# Side-chain substitutions in a minibinder against a bacterial flavodoxin-like protein

The target was a bacterial flavodoxin-like domain-containing protein.

Target sequence: MAKKILVAYGSKYGGTAEIAEEIGKVLKQEALEVDVHSADHVSNPARYDAFVIGSGVYAGMWRKEAVNFVKNNEKLLADKPVWIFSSGPTGEGDIKDLMSGWEYPGKIRPAIESIKPREITVFHGVADPEKMSFFDKLILKMVKAPSGDFRKWEAITDWAKGIAAELNK

Starting binder sequence: SVSPRFIRALKKILRKLRKAKADEGIVREFQRLIKKLERGEAEPDDARRFVEKNIDTFEEAAKY

A model of the two together, with the target as the first chain:
């Protein structure tokens, strides 16, 4: 029987939604049944066999809908394969340096420890000043992060292929 | 708790407010808010709301 996969995401300006859609596309190309949804638009998560859950990072925090999805479904997620991703930093540098070692928001640490995700990763993001609020642009300036699209699509698709390989074993 | 990087960004903004000679009431409230964030007594969205409530002041400070 084909595994049913949920890709659930939080996105403020659309950049992370595009990453989630590409992950879903790669998983579908690898013969998996996949739904891709904003985390606040998921009904009956128990029907899925595995989860890819992620969010854009704004002021060091995930979107509320993604945090809530992880917290509200912790027991279910602890019994199934889970992959976690974040997206946010701009610039050409190494993610670890750009994020100062940040991997996921502290608010979900107890849930992460219970769920034991197969992998937690951070991708480069996109910052489009024409879409961004004044506050988000001010923070971008203070942390000296450039505007533009820094997403490494090959890294994203390779990660998704690794998920598919694990799920198709 | 909020990231140290976010706190450092807010502290840079506080220095810009002082350099711009912003209203002392706004400066004091923003400084208090940063301390609450460091103690886990506020959320990042509280900082966003405060900045947007006082947007003209923060736009001016951003020039410094």
């Amino acid at each position: 029987m084909a595994k049913k996969i949920l890709v659930a995401y939080g996105s403020k300006y659309g950049g992370t939604a595009e990453i989630a859609e590409e992950i879903g596309k790669v998983l579908k190309q690898e013969a998996l049944e996949v739904d891709v949804h904003s985390a606040d638009h998921v009904s009956n998560p128990a029907r899925y066999d595995a989860f890819v859950i992620g969010s854009g990072v704004y002021a060091g925090m995930w979107r509320k809908e993604a945090v809530n999805f992880v917290k509200n479904n912790e027991k279910l997620l602890a019994d199934k394969p889970v992959w976690i991703f974040s997206s946010g930093p701009t610039g050409e540098g190494d993610i670890k340096d750009l994020m100062s070692g940040w991997e996921y928001p502290g608010k979900i640490r107890p849930a992460i420890e219970s769920i034991k995700p197969r992998e937690i990763t951070v991708f480069h993001g996109v910052a489009d000043p024409e879409k961004m609020s004044f506050f988000d642009k001010l923070i971008l300036k203070m942390v000296k992060a450039p505007s533009g699209d820094f997403r490494k699509w090959e890294a994203i698709t390779d990660w998704a292929k690794g998920i598919a390989a694990e799920l198709n074993k | 708790s909020v990231s140290p990087r976010f706190i450092r960004a807010l502290k840079k903004i506080l220095r810009k407010l002082r350099k711009a000679k912003a209203d002392e009431g706004i400066v004091r409230e923003f400084q208090r808010l940063i301390k609450k964030l460091e103690r886990g007594e506020a959320e990042p969205d509280d900082a966003r709301r405060f900045v947007e409530k006082n947007i003209d002041t923060f736009e001016e400070a951003a020039k410094y």

All structures and outcomes described here were computed, and none was checked by experiment.

## Step 1

The binder substitutions Ala9 to Lys and Ala47 to Phe greatly reduced predicted binding relative to the starting design, which remained the reference. The alanines had rested against target Met142 and Phe135, respectively. The variant could not be placed reliably on the target, so crowding by the larger side chains was only a possible explanation.

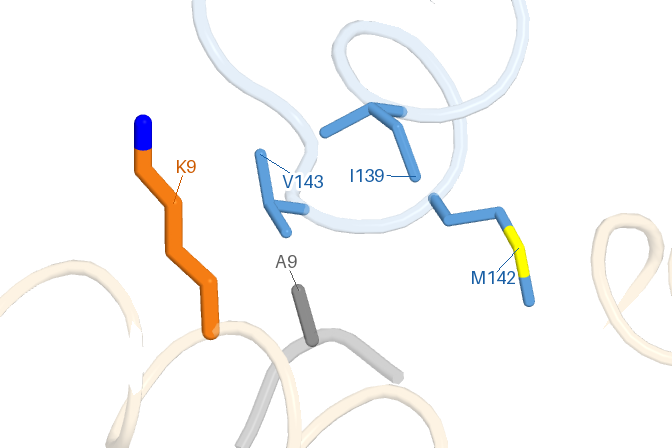
Binder Ala9 to Lys near target Ile139, Met142 and Val143, with the old side chain gray, the new one orange and target residues blue. Here and below, any dashes link polar atoms that lie close in one sampled model; the discussion ignores those that don't recur across predictions.

## Step 2

Changing binder Phe6 to Tyr and Val51 to Ile made the modelled interaction much weaker. Tyr6 still met target Ala59, Phe135 and Ile139, and Ile51 still met Phe134 and Phe135. These unchanged contacts did not explain the loss, though an added hydroxyl or methyl group may have fitted poorly.

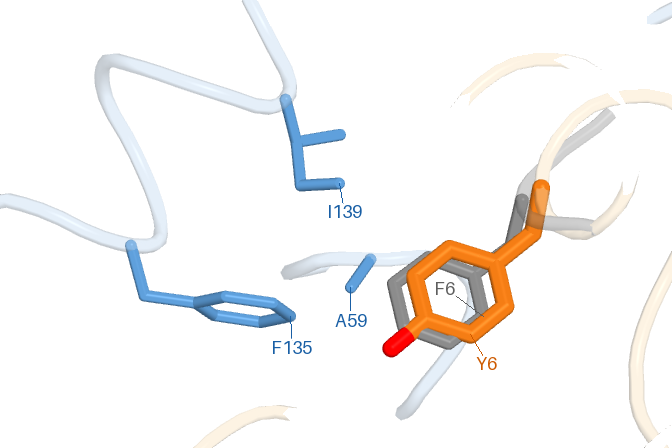
Binder Phe6 to Tyr, with target Ala59, Phe135 and Ile139.

## Step 3

With binder Ala9 to Gln and Ala47 to Ser, predicted binding fell sharply. Gln9 lay against target Ile139 and Val143 instead of Met142, while Ser47 only grazed Phe135. Binder Lys12 also lost its hydrogen bond to the target Met142 backbone. Polar groups probably suited this hydrophobic surface less well than alanine's methyl group.

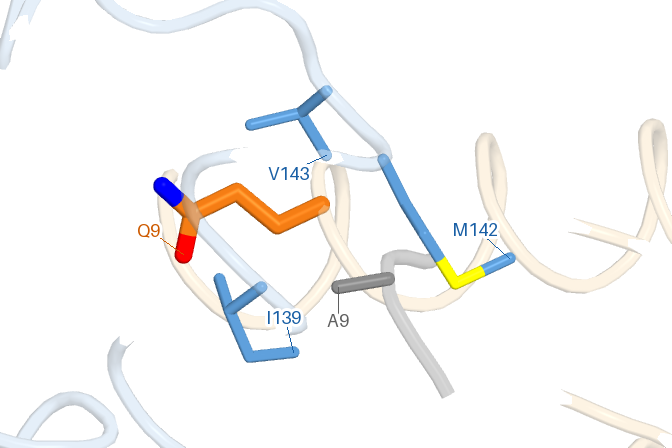
Binder Ala9 to Gln, with target Ile139, Met142 and Val143.

## Step 4

Binder Lys16 to Arg and Phe58 to Leu left predicted binding essentially unchanged, and neither was kept. Arg16 preserved the contact with target Met142, although its positive charge came near target Lys141. Leu58 took over the packing against target Phe134, suggesting that an aromatic ring was not essential there.

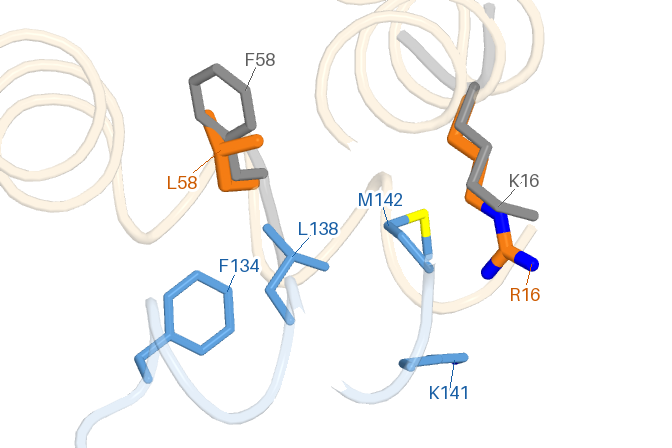
Binder Lys16 to Arg and Phe58 to Leu, with target Phe134, Leu138, Lys141 and Met142.

## Step 5

The modelled interaction grew stronger with binder Arg5 to Ile and Lys35 to Arg, and this variant became the reference. In helix 1, Ile5 gave up arginine's hydrogen bond to the target Leu98 backbone, kept the Val143 contact and reached Met99 and Ser100. Binder Glu43 lost its salt bridge to target Lys107. Position 35, in helix 2, had no lasting target contact in either form, making position 5 the likelier, though unproven, source of the gain.

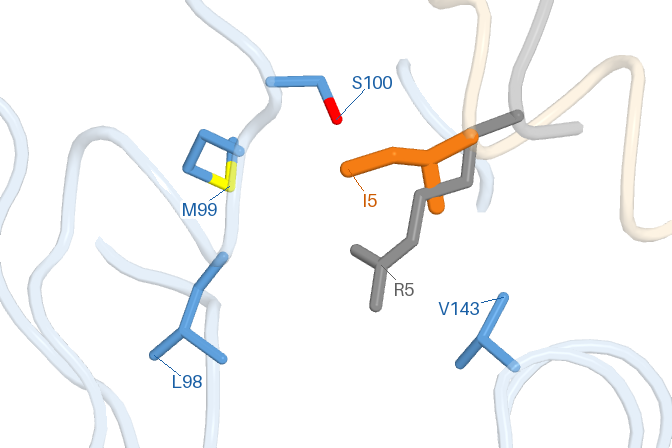
Binder Arg5 to Ile, with target Leu98, Met99, Ser100 and Val143.

## Step 6

Binder Lys36 to Arg and Arg48 to Glu improved predicted binding, and both were carried forward. Position 36 stayed clear of the interface. In helix 3, Glu48 still leaned on target Phe135 but added a salt bridge to target Lys12 and a hydrogen bond to Ser133, which plausibly outweighed the nearby negative charge of Asp136. Elsewhere, binder Ser3 formed a backbone hydrogen bond with target Ala59, and binder Glu43 regained its salt bridge.

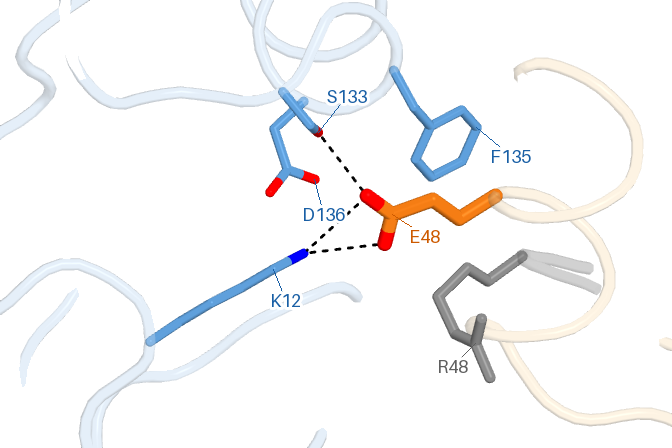
Binder Arg48 to Glu, with target Lys12, Ser133, Phe135 and Asp136.

## Step 7

Substituting binder Val2 to Tyr and Glu52 to Ala weakened the modelled interaction. Val2 had only brushed target Ala59 and Met61, and Tyr2 found no steady partner. Ala52 could not reproduce glutamate's hydrogen bonding to the backbone of target Phe134 and Phe135, and the binder's Ser3 backbone bond also disappeared. Either polar loss could have mattered.

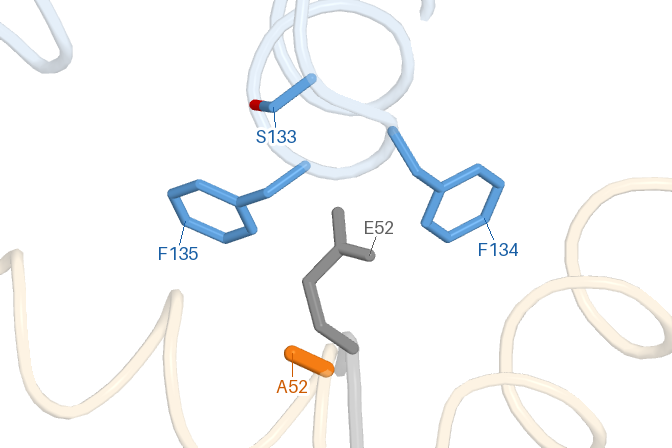
Binder Glu52 to Ala, with target Ser133, Phe134 and Phe135.

## Step 8

Predicted binding was greatly reduced by binder Ile5 to Asn and Glu48 to Phe. Asn5 left target Val143 and made only glancing contact with Ala59, Gly60 and Trp102. Phe48 lay against target Phe135 but offered nothing to Lys12 or Ser133, suggesting that hydrophobic bulk could not replace the carboxylate.

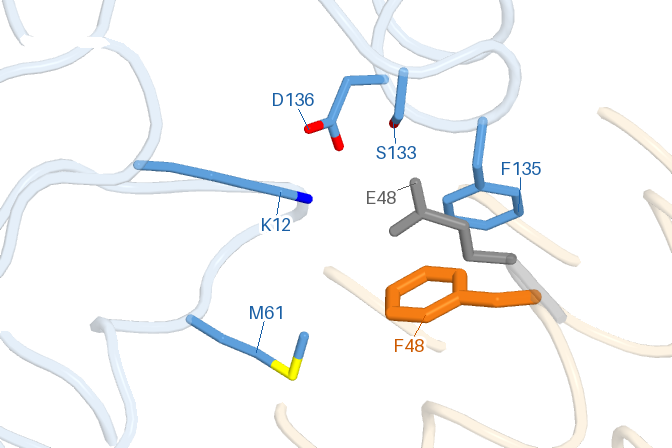
Binder Glu48 to Phe, with target Lys12, Met61, Ser133, Phe135 and Asp136.

## Step 9

Binder Leu10 to Ile and Ala62 to Leu gave a weaker modelled interaction. Ile10 added target Ile139 to its Phe135 contact, while Leu62 traded a backbone hydrogen bond to target Lys141 for packing against Phe134 and Leu138. However, binder Ser3 and Ala9 lost their hold on target Ala59 and Met142, so the new packing may have displaced helix 1.

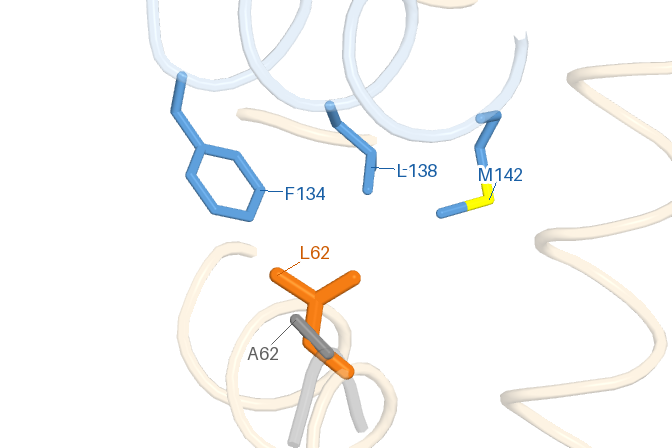
Binder Ala62 to Leu, with target Phe134, Leu138 and Met142.

## Step 10

When binder Glu48 to Lys was combined with Glu59 to Asn, predicted binding dropped steeply. Asn59 remained against target Phe134. Lys48 kept its Phe135 contact but lost the bonds to target Lys12 and Ser133. Restoring a positive charge here, as in the starting design, was the more likely cause.

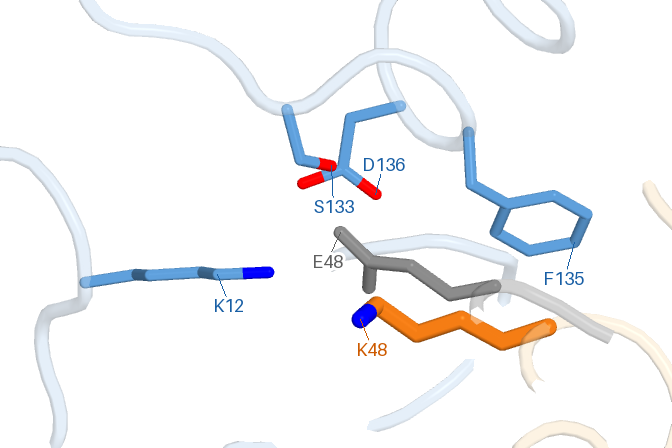
Binder Glu48 to Lys, with target Lys12, Ser133, Phe135 and Asp136.

## Step 11

The pair of binder Ile13 to Trp and Ile55 to Gly left the modelled interaction far weaker. Trp13 extended beyond target Leu138 and Met142 to Phe135 and Ile139, while binder Leu10 lost contact with Phe135. Gly55 scarcely reached target Phe134. The large indole may have crowded its neighbor, and glycine may have both removed packing and loosened helix 3.

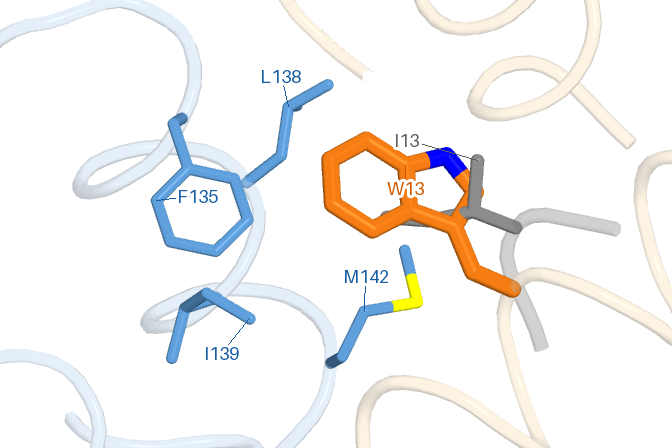
Binder Ile13 to Trp, with target Phe135, Leu138, Ile139 and Met142.

## Step 12

Binder Ile5 to Ala and Glu43 to Asp improved predicted binding, giving a new reference. Ala5 only skimmed target Val143, so extensive packing there appeared unnecessary. In the loop before helix 3, the shorter Asp43 formed its salt bridge with target Lys64 instead of Lys107. Binder Ala62 lost its backbone bond to target Lys141, and the contacts did not clearly account for the gain.

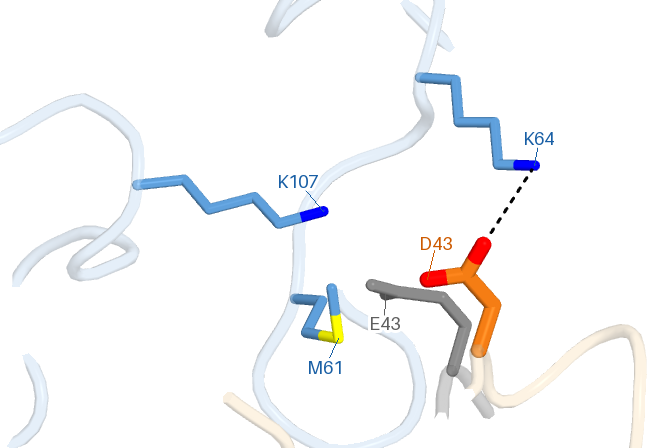
Binder Glu43 to Asp, with target Met61, Lys64 and Lys107.

## Step 13

Introducing binder Ala9 to Arg and Glu48 to Pro greatly weakened the modelled interaction. Arg9 moved from target Met142 to Ala59, Ile139 and Val143, and binder Phe6 shifted from target Ile139 to Met61, consistent with crowding. Pro48 touched target Phe135 but lacked glutamate's polar bonds and may have distorted its helix.

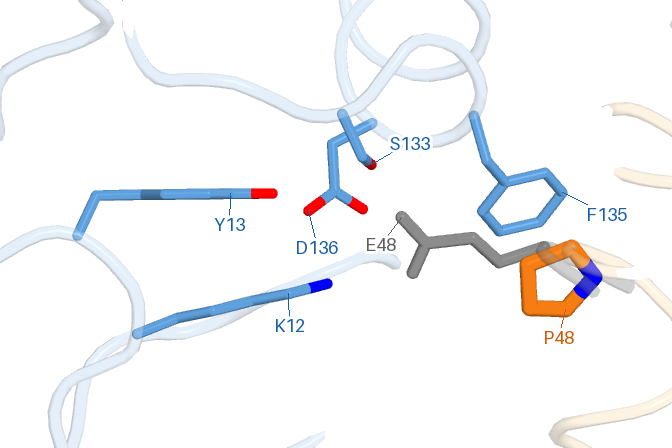
Binder Glu48 to Pro, with target Lys12, Tyr13, Ser133, Phe135 and Asp136.

## Step 14

After binder Phe6 to Arg and Val51 to Ala, predicted binding was much reduced. Arg6 hydrogen-bonded to the target Tyr58 backbone and lay against Ala59 and Met61, abandoning Phe135 and Ile139. Ala51 retained target Phe135 but no longer reached Phe134. The new polar bond apparently could not offset the lost hydrophobic packing.

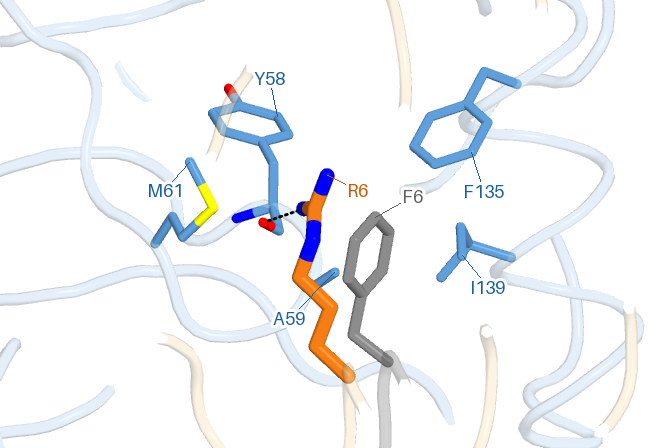
Binder Phe6 to Arg, with target Tyr58, Ala59, Met61, Phe135 and Ile139.

## Step 15

Binder Leu10 to Met and Glu52 to Ala reduced predicted binding. Met10 contacted target Phe135 as leucine had, whereas Ala52 again gave up the hydrogen bonding to the target backbone at Phe134 and Phe135. Together with step 7, this implicated Glu52, although it was never changed alone.

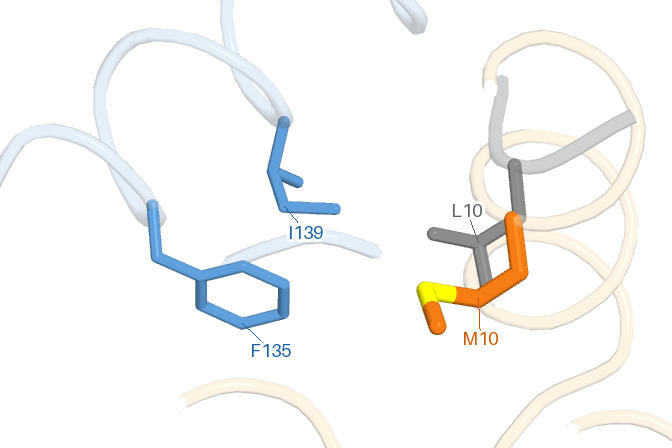
Binder Leu10 to Met, with target Phe135 and Ile139.

## Step 16

The modelled interaction stayed about the same with binder Phe30 to Tyr and Asp43 to Glu, and the reference was retained. Neither residue at position 30 engaged the target. Glu43 returned the salt bridge from target Lys64 to Lys107, suggesting that either pairing served and that Ala5 may have mattered more in step 12.

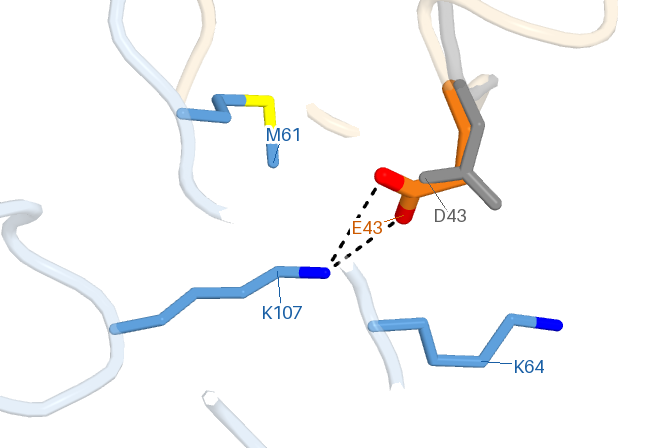
Binder Asp43 to Glu, with target Met61, Lys64 and Lys107.

## What the predictions favored

The best design came from step 12 and carried Arg5 to Ala, Lys35 to Arg, Lys36 to Arg, Glu43 to Asp and Arg48 to Glu. Its predicted binding was much stronger than that of the starting design, and its interface was modelled with confidence.

Final binder sequence: SVSPAFIRALKKILRKLRKAKADEGIVREFQRLIRRLERGEADPDDAERFVEKNIDTFEEAAKY

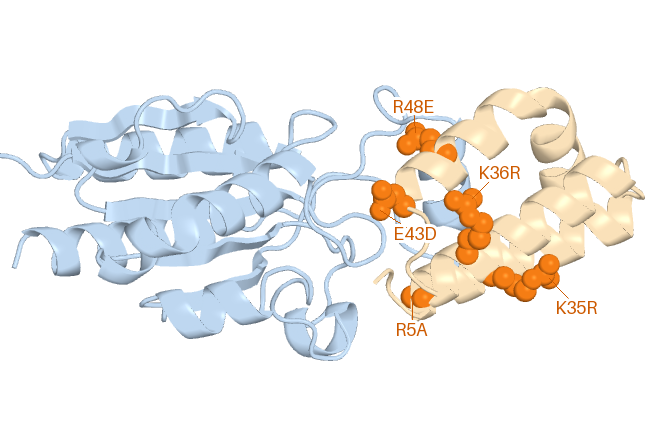
The final complex, with the target pale blue, the binder pale orange and side chains that differ from the start as orange spheres.

The predictions favored closely fitted hydrophobic side chains over target Phe134, Phe135, Leu138, Ile139 and Met142. Binder Phe6, Leu10 and Ile13 supplied these from helix 1, and Val51, Ile55 and Phe58 from helix 3, with leucine apparently tolerated at 58. Alanine was favored at binder positions 5, 9 and 47.

Around this patch, acidic binder residues were preferred: Glu48 for target Lys12 and Ser133, Glu52 for the target backbone at Phe134 and Phe135, and Asp or Glu at 43 for a nearby target lysine.

Because substitutions came in pairs, individual preferences remained inferences. The predictions argued against long polar side chains at binder position 9, a hydroxyl or charge at 6, enlarging or shrinking the central hydrophobic residues, and removing the carboxylate at 48 or 52.